Editing a nanobody against an ArpU family regulator

The target is an ArpU family phage transcriptional regulator from Lactobacillus.

Target sequence: MAGFMGVKIVSLADLNFDKEKTISKAKNFLENDFPDIMNYSGLPVTYLSSPLLDPTGVHGGGNVNRQPDQFLKAIEQQDKYDAIVKDCENATRAVVEAMNSCPDTERDPYRKILVRRYVKNDFAQWIYNDMNYSPRTYGRKRDEALYIFAQHLERYRKKYNAERLIPVLMVHG

Starting nanobody, numbered sequentially along the chain: QLQLVESGGGLVQAGGSMRLSCAASRNISDFSVGWHRQAPGKQRELVAKINYNLPIYADSVKGRFTISRDNTKNTVYLQMNSLKVEDTAVYYCAALDSNTGQRYWGQGTQVTVSS

Here is the predicted structure of the unmutated complex.
């Protein structure tokens, strides 16, 4: 329990949000939704792992999911698939830019944790062993990173017009 | 808890169509929903799912199957057209709570496609 005396002052935004539910929702989004978005984008993992996204990055030929509608002609179905791929590219960039906006220092390696775990899909054990963290310390740092990521993602989902594919992760208290 | 109950399965001739329904016991707007199937002697495989607003299909059913949902009825649908004998399987409704990560399964409905 934190009181006003002897604890770090938190921002007013933190007082309006449920930190634990926000972390859980961010984790579930990155584990269960983002891999499909990233796969449809066709963007290569090596490009997405860069701390600065190069605007001349490779446009990959990932799986294009065709989803015909009984009222759609083949040309109209192709246009829908192209729109989905573009939306997934934008959403992937929004997610990765939010990760790249997180601290990436020796003390607070939040960007590195997020990119390794959720873009490169490294096992958590490899990540915390490389960082000389216990699993408990890794869990705490990962949860801190997820919360900061969720805050940044709100701005980037709007910047990239990705709100259709990326839900609001910040959960009100 | 979330309960999922599938219906609409049965026997159909190859080339025919069938619509599966999955009734959820409560609101599923915050769920990723989908259909999986398991043929005899095979592992359960994804058929189709909706991640938030992104529908995803297995390669074997693209162009033939359509997943949809009606959140006002707490129901998920799978429209299956141009059915093949290879589509014969038990079809399971699945839901994933996007807030908690908890996954739920229905008991399945048999689809049999005869030549």
């Amino acid at each position: 329990m934190a009181g006003f005396m002897g604890v770090k002052i938190v921002s007013l935004a933190d007082l309006n949000f449920d930190k634990e539910k926000t972390i859980s929702k961010a984790k579930n989004f990155l584990e269960n939704d983002f891999p499909d978005i990233m796969n449809y984008s066709g963007l290569p993992v090596t490009y997405l792992s860069s701390p600065l996204l190069d605007p001349t990055g490779v446009h990959g030929g990932g799986n294009v999911n065709r989803q015909p509608d009984q009222f759609l002609k083949a040309i109209e179905q192709q246009d829908k698939y192209d729109a989905i791929v573009k939306d997934c590219e934008n959403a992937t960039r929004a997610v990765v830019e939010a990760m790249n906006s997180c601290p990436d220092t020796e003390r607070d390696p939040y960007r590195k944790i997020l990119v390794r775990r959720y873009v490169k899909n490294d096992f958590a054990q490899w990540i915390y062993n490389d960082m000389n963290y216990s699993p408990r310390t890794y869990g705490r740092k990962r949860d801190e990173a997820l919360y900061i990521f969720a805050q940044h993602l709100e701005r980037y989902r709007k910047k990239y017009n990705a709100e259709r594919l990326i839900p609001v992760l910040m959960v009100h208290g | 808890q979330l309960q999922l109950v599938e219906s609409g399965g049965g026997l159909v001739q190859a080339g025919g169509s069938m619509r599966l329904s999955c009734a959820a016991s409560r609101n599923i707007s915050d769920f990723s929903v989908g259909w999986h199937r398991q043929a005899p002697g095979k592992q359960r495989e994804l058929v189709a799912k909706i991640n938030y607003n992104l529908p995803i299909y297995a390669d074997s059913v693209k162009g033939r199957f359509t997943i949809s949902r009606d959140n006002t009825k707490n129901t998920v649908y799978l429209q299956m057209n141009s059915l093949k004998v290879e589509d014969t399987a038990v079809y399971y409704c699945a839901a994933l709570d996007s807030n908690t990560g908890q996954r739920y399964w229905g008991q399945g409905t048999q689809v049999t496609v005869s030549s």

All structures and outcomes here are computed predictions, untested by experiment.

1. Here's my read on N53→P with D97→H: probably a large loss in predicted affinity, so the starting design stayed as the parent sequence. N53 in CDR2 had hydrogen bonded to the backbone of target R164, while D97 in CDR3 only grazed target N28. The candidate could not be placed reliably. Proline cannot donate a hydrogen bond and restricts the backbone, but either edit may have been responsible.

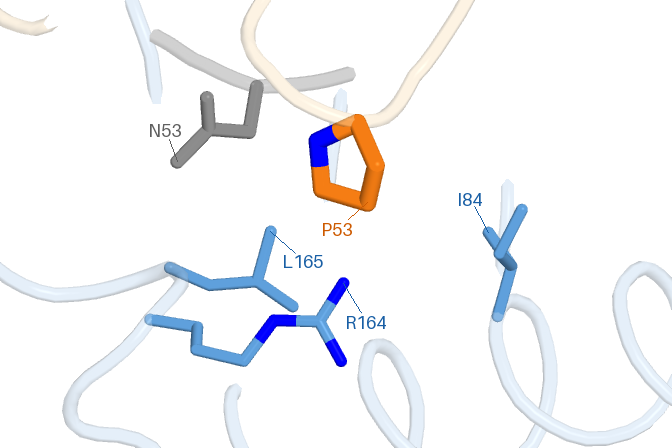
N53→P beside target I84, R164 and L165, with the old side chain gray, the new one orange and target residues blue. Each close-up shows one of several predicted models, with close polar atoms joined by dashes; the discussion ignores those that don't recur across predictions.

2. With Y52→R, N53→V, L96→Y and Q102→E, predicted affinity was seemingly higher, and this candidate became the parent sequence. R52 hydrogen bonded to the backbone of target L165, while V53 gave up the bond to target R164. Y96 lay against target N32 as leucine had, adding a hydrogen bond that leucine's side chain cannot make. Position 102 had no lasting contact either way. Binder N51 and P55 also gained bonds to target D33 and Y40, respectively. The added bonding may have helped, though no edit was isolated.

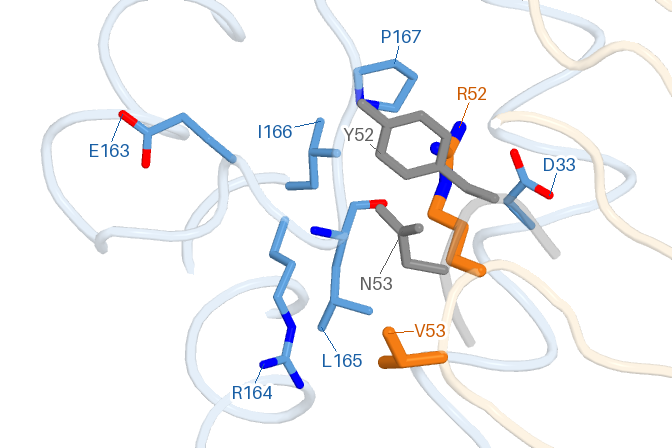
Y52→R and N53→V with target D33 and E163 through P167.

3. With S98→D included, the binder was expected to underperform the parent sequence, and the edit was dropped. Serine had only brushed target K25. Aspartate sat close to target D33, suggesting repulsion between the negative charges, and binder N99 lost its contact with target K25.

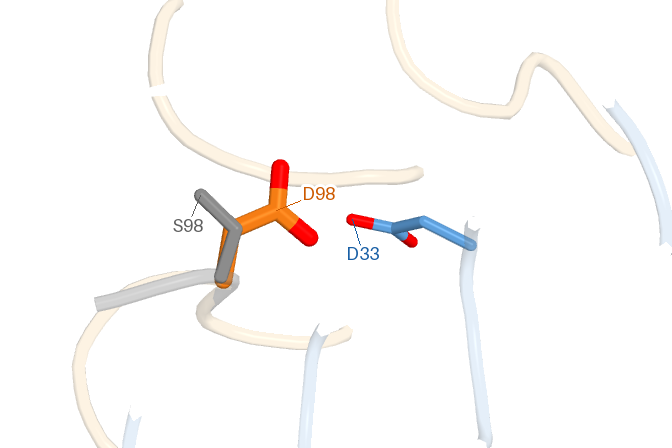
S98→D beside target D33.

4. The candidate carrying F31→G and N51→I was modelled to engage the target more strongly than the parent sequence, and both edits were carried forward. N51 had hydrogen bonded to target N32, D33 and D36; isoleucine simply rested against the aspartates. Position 31 in CDR1 made no consistent contact before or after, but its neighbour D30 gained a salt bridge to target K25, and binder S32 a hydrogen bond to target D33. Glycine may have let CDR1 settle differently, or isoleucine may have fitted better.

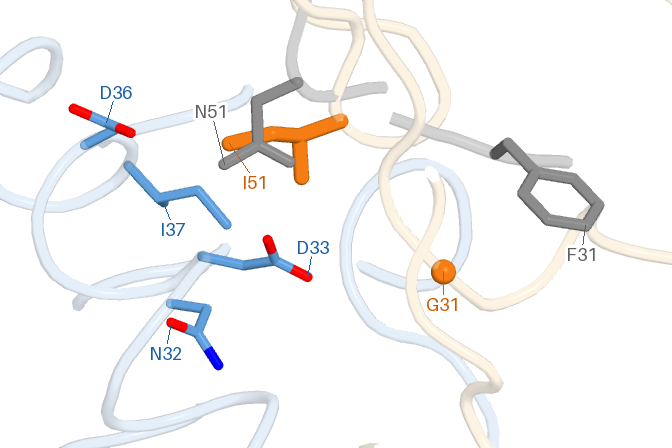
N51→I and F31→G with target N32, D33, D36 and I37.

5. It would seem that Y96→F left predicted affinity about where it was, so the parent sequence kept tyrosine. Without the hydroxyl, the bond to target N32 disappeared, and the ring lay against target K25 and N28 instead of N28 and N32. That bond was apparently dispensable, or offset by the new packing.

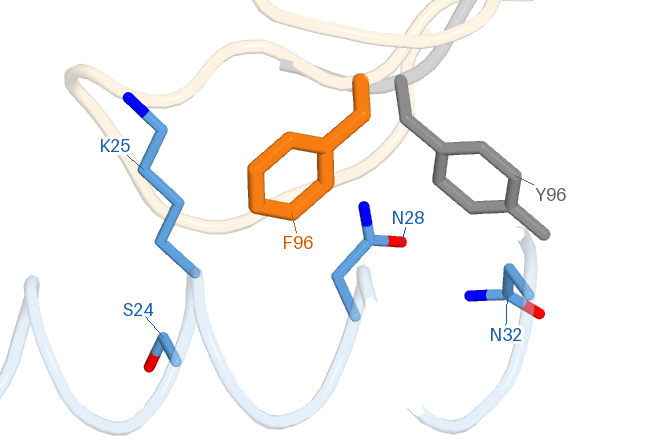
Y96→F among target S24, K25, N28 and N32.

6. My read on S98→Y: probably a gain in predicted affinity, and it joined the parent sequence. Where serine had hardly reached the target, tyrosine lay against target N28, F29, D33 and P167, hydrogen bonding to D33 and, through its backbone, to N28. Binder K49 also gained a salt bridge to target D33, and binder R103 a bond to target N32. The ring likely filled space between the target's helix and loop while offering the aspartate a hydrogen bond donor.

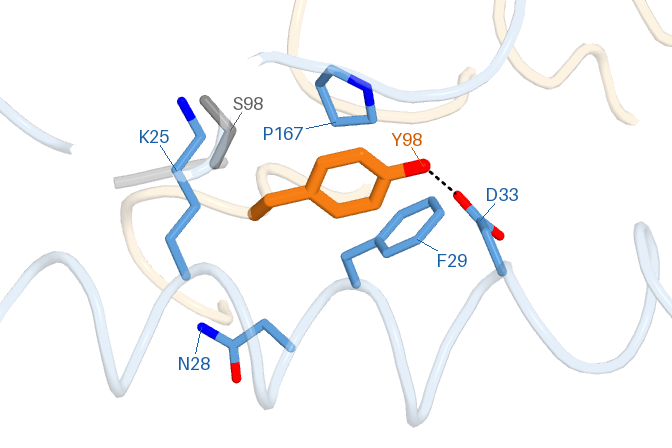
S98→Y with target K25, N28, F29, D33 and P167.

7. The I51→K candidate's computed affinity was seemingly far lower than that of the parent sequence, which was retained. Isoleucine had rested on target D33, and lysine might look like a natural partner for that acid, yet no dependable binding pose emerged. Perhaps a long, charged side chain could not be accommodated where binder K49 already paired with target D33 and D36.

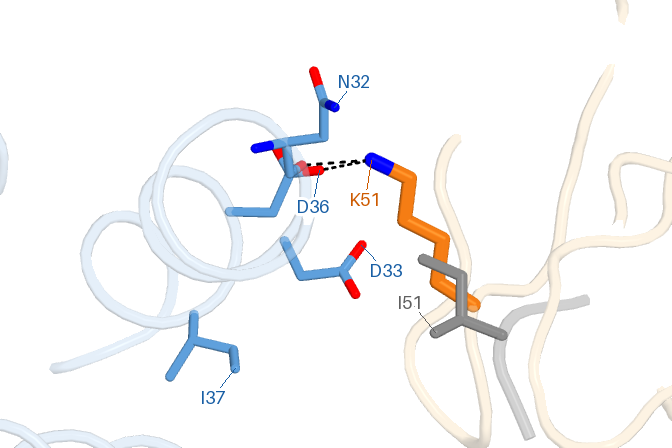
I51→K near target N32, D33, D36 and I37.

8. With R52→Q in place, the binder was predicted to track the parent sequence closely, and arginine stayed. Glutamine lost the bonds to the backbone of target E163 and R164 and the contact with target P167, but still leaned on target R164 and L165. Packing along this loop may have mattered more than arginine's charge.

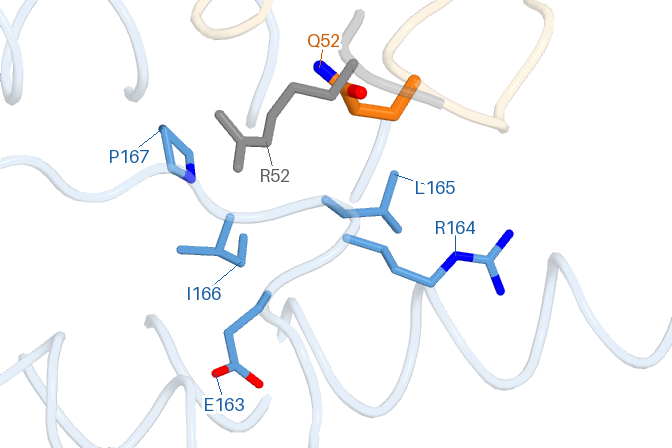
R52→Q alongside target E163 through P167.

9. The candidate with D30→M, S32→F, Y98→P and N99→F was predicted to engage the target far less strongly than the parent sequence and was set aside. It removed the side chains behind D30's salt bridge to target K25 and the bonds from S32 and Y98 to target D33; N99 had also touched target K25. Those losses are a plausible cause, but there was no trustworthy pose to show what replaced them.

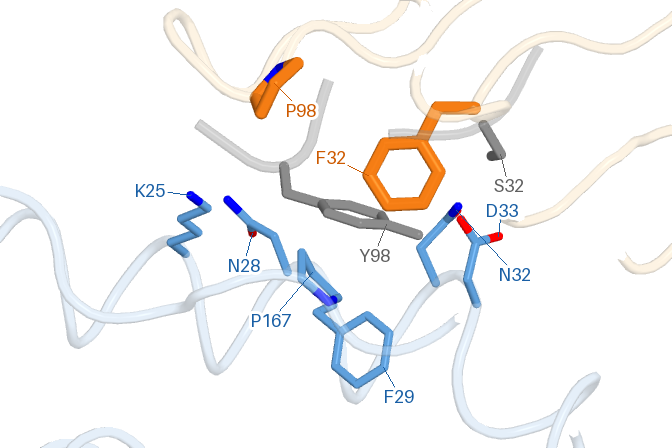
Y98→P and S32→F laid onto the parent sequence's pose, with target K25, N28, F29, N32, D33 and P167.

10. It would seem that I51→Y, I56→V, Y96→W and Y98→F left predicted affinity far lower, and none was kept. F98, lacking the hydroxyl, lost the bond to target D33 and touched only target K25. The shorter V56 no longer reached target Y40, W96 traded target N32 for K25, and binder K49 lost its salt bridge to target D33. Y51 added contacts with target F29, I37 and L165, so more contact at one position did not guarantee a better design.

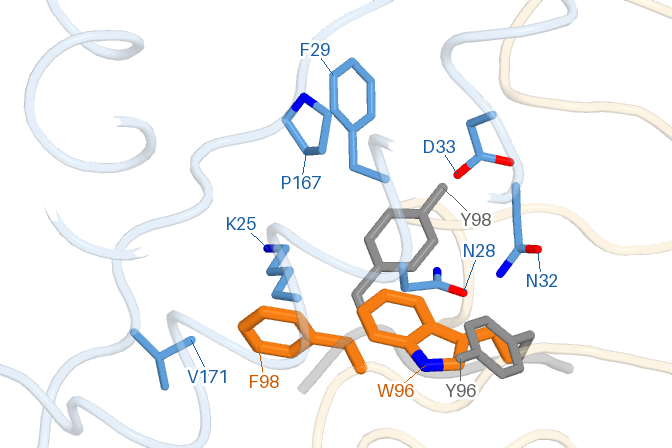
Y98→F and Y96→W with target K25, N28, F29, N32, D33, P167 and V171.

11. Here's my read on I51→N, V53→D, Y96→L and Y98→S: probably a large drop in modelled affinity, leaving the parent sequence in place. S98 kept the backbone bond to target N28 but none of the ring's packing, L96 touched only target N32, and D53 scarcely met target R164 and L165. N51 bonded to target D33, while binder S32 and K49 lost their links to it. Undoing S98→Y likely contributed, since that edit had helped on its own.

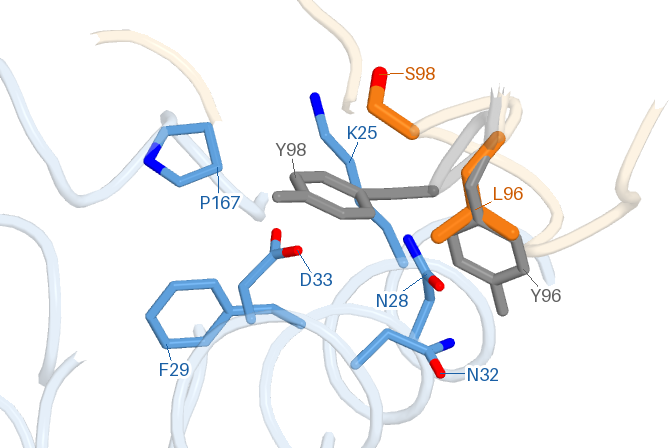
Y98→S and Y96→L near target K25, N28, F29, N32, D33 and P167.

12. With L54→I, Y96→Q, Y98→H and R103→K, predicted affinity was seemingly far below that of the parent sequence, and the candidate was dropped. H98 preserved tyrosine's hydrogen bonds without its packing, and Q96 bonded to target N32, which K103 no longer reached. Position 54 moved from target I37, Y40 and C88 to I84, D87 and L165, and binder D30 lost its salt bridge. Hydrogen bonds alone may not suffice at 98, though the other edits cloud that reading.

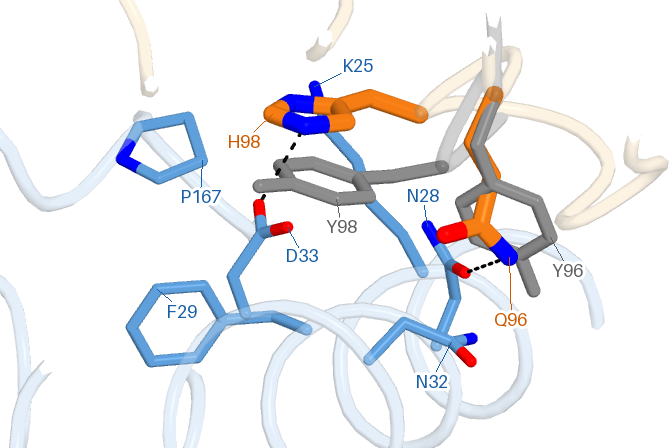
Y98→H and Y96→Q among target K25, N28, F29, N32, D33 and P167.

13. As long as R52→N and Y98→A were included, the binder was expected to fall far short of the parent sequence, so neither was kept. N52 still touched target R164 and bonded to its backbone. A98 made just a backbone bond to target K25. Since position 52 had tolerated glutamine, I suspect the missing ring, although asparagine was never tried there alone.

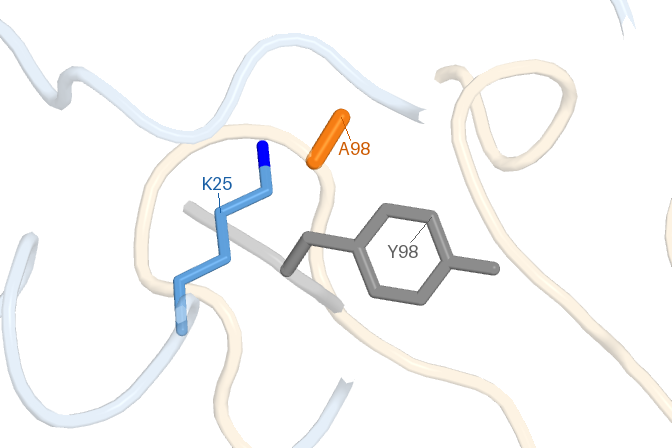
Y98→A beside target K25, with the old binder laid onto the new pose.

14. The S32→K and I51→R candidate engaged the target far less strongly in the prediction, and the parent sequence stood. Both original residues had contacted target D33, and their replacements gave no reliable pose. As with I51→K, crowding or the cost of burying charge may have outweighed attraction to the acidic patch.

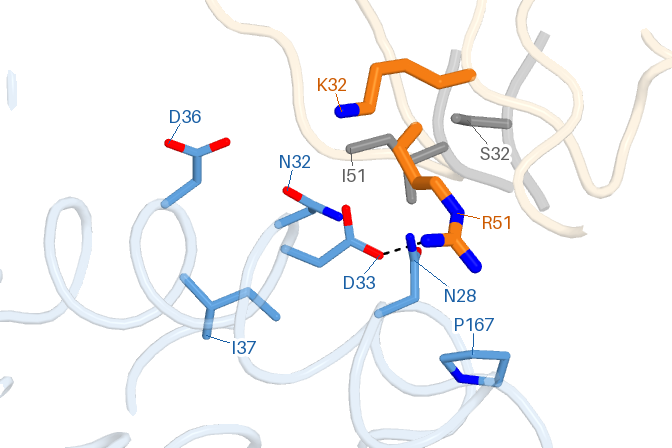
I51→R and S32→K with target N28, N32, D33, D36, I37 and P167.

15. It would seem that D30→K, L54→V, I56→T and N99→D left computed affinity much lower, and they were discarded. K30 and D99 both lost contact with target K25, which a lysine would be expected to repel. V54 no longer reached target I37, and T56 bonded to target D36 but left target Y40. The pose also shifted, making blame hard to assign.

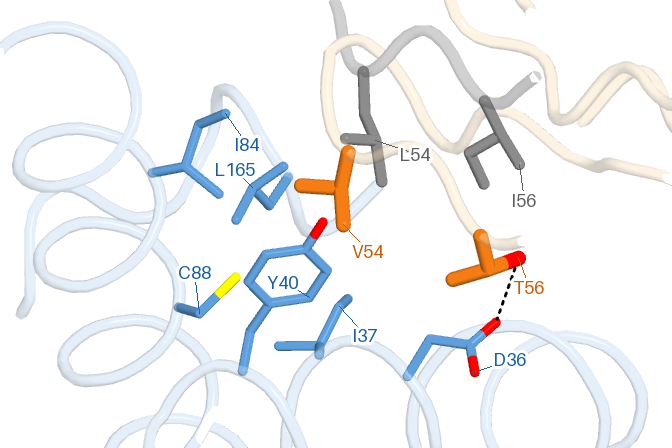
L54→V and I56→T with target D36, I37, Y40, I84, C88 and L165.

The best design overall was candidate 6, predicted to be far better than the start and to have a confidently placed interface. It carried F31→G, N51→I, Y52→R, N53→V, L96→Y, S98→Y and Q102→E.

Final sequence: QLQLVESGGGLVQAGGSMRLSCAASRNISDGSVGWHRQAPGKQRELVAKIIRVLPIYADSVKGRFTISRDNTKNTVYLQMNSLKVEDTAVYYCAAYDYNTGERYWGQGTQVTVSS

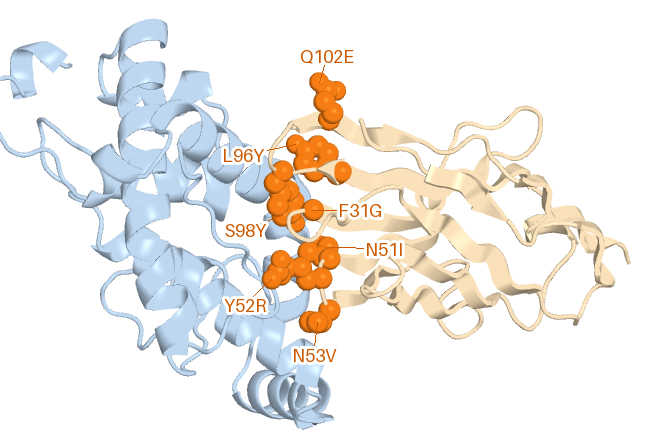
The whole final complex, with the target pale blue, the binder pale orange and side chains that differ from the start as orange spheres.

For this target, the predictions favor tyrosine at binder position 98, with its ring against target N28, F29 and P167 and its hydroxyl available to target D33. Around it, they favor an acid at 30 for target K25, a small hydrogen bond donor at 32, lysine at 49 for target D33 and D36, and a moderately sized nonpolar residue at 51. Aliphatic L54 and I56 cover the target's I37, Y40 and C88 patch, while binder positions 52 and 53 lie along target R164 and L165. There is some latitude for arginine or glutamine at 52 and tyrosine or phenylalanine at 96. The predictions argue against aspartate at 98 and lysine at 51. From combined edits only, they also caution against arginine at 51, bulk at 32, proline at 53 or 98, charge reversal at 30, and shorter side chains at 54 and 56.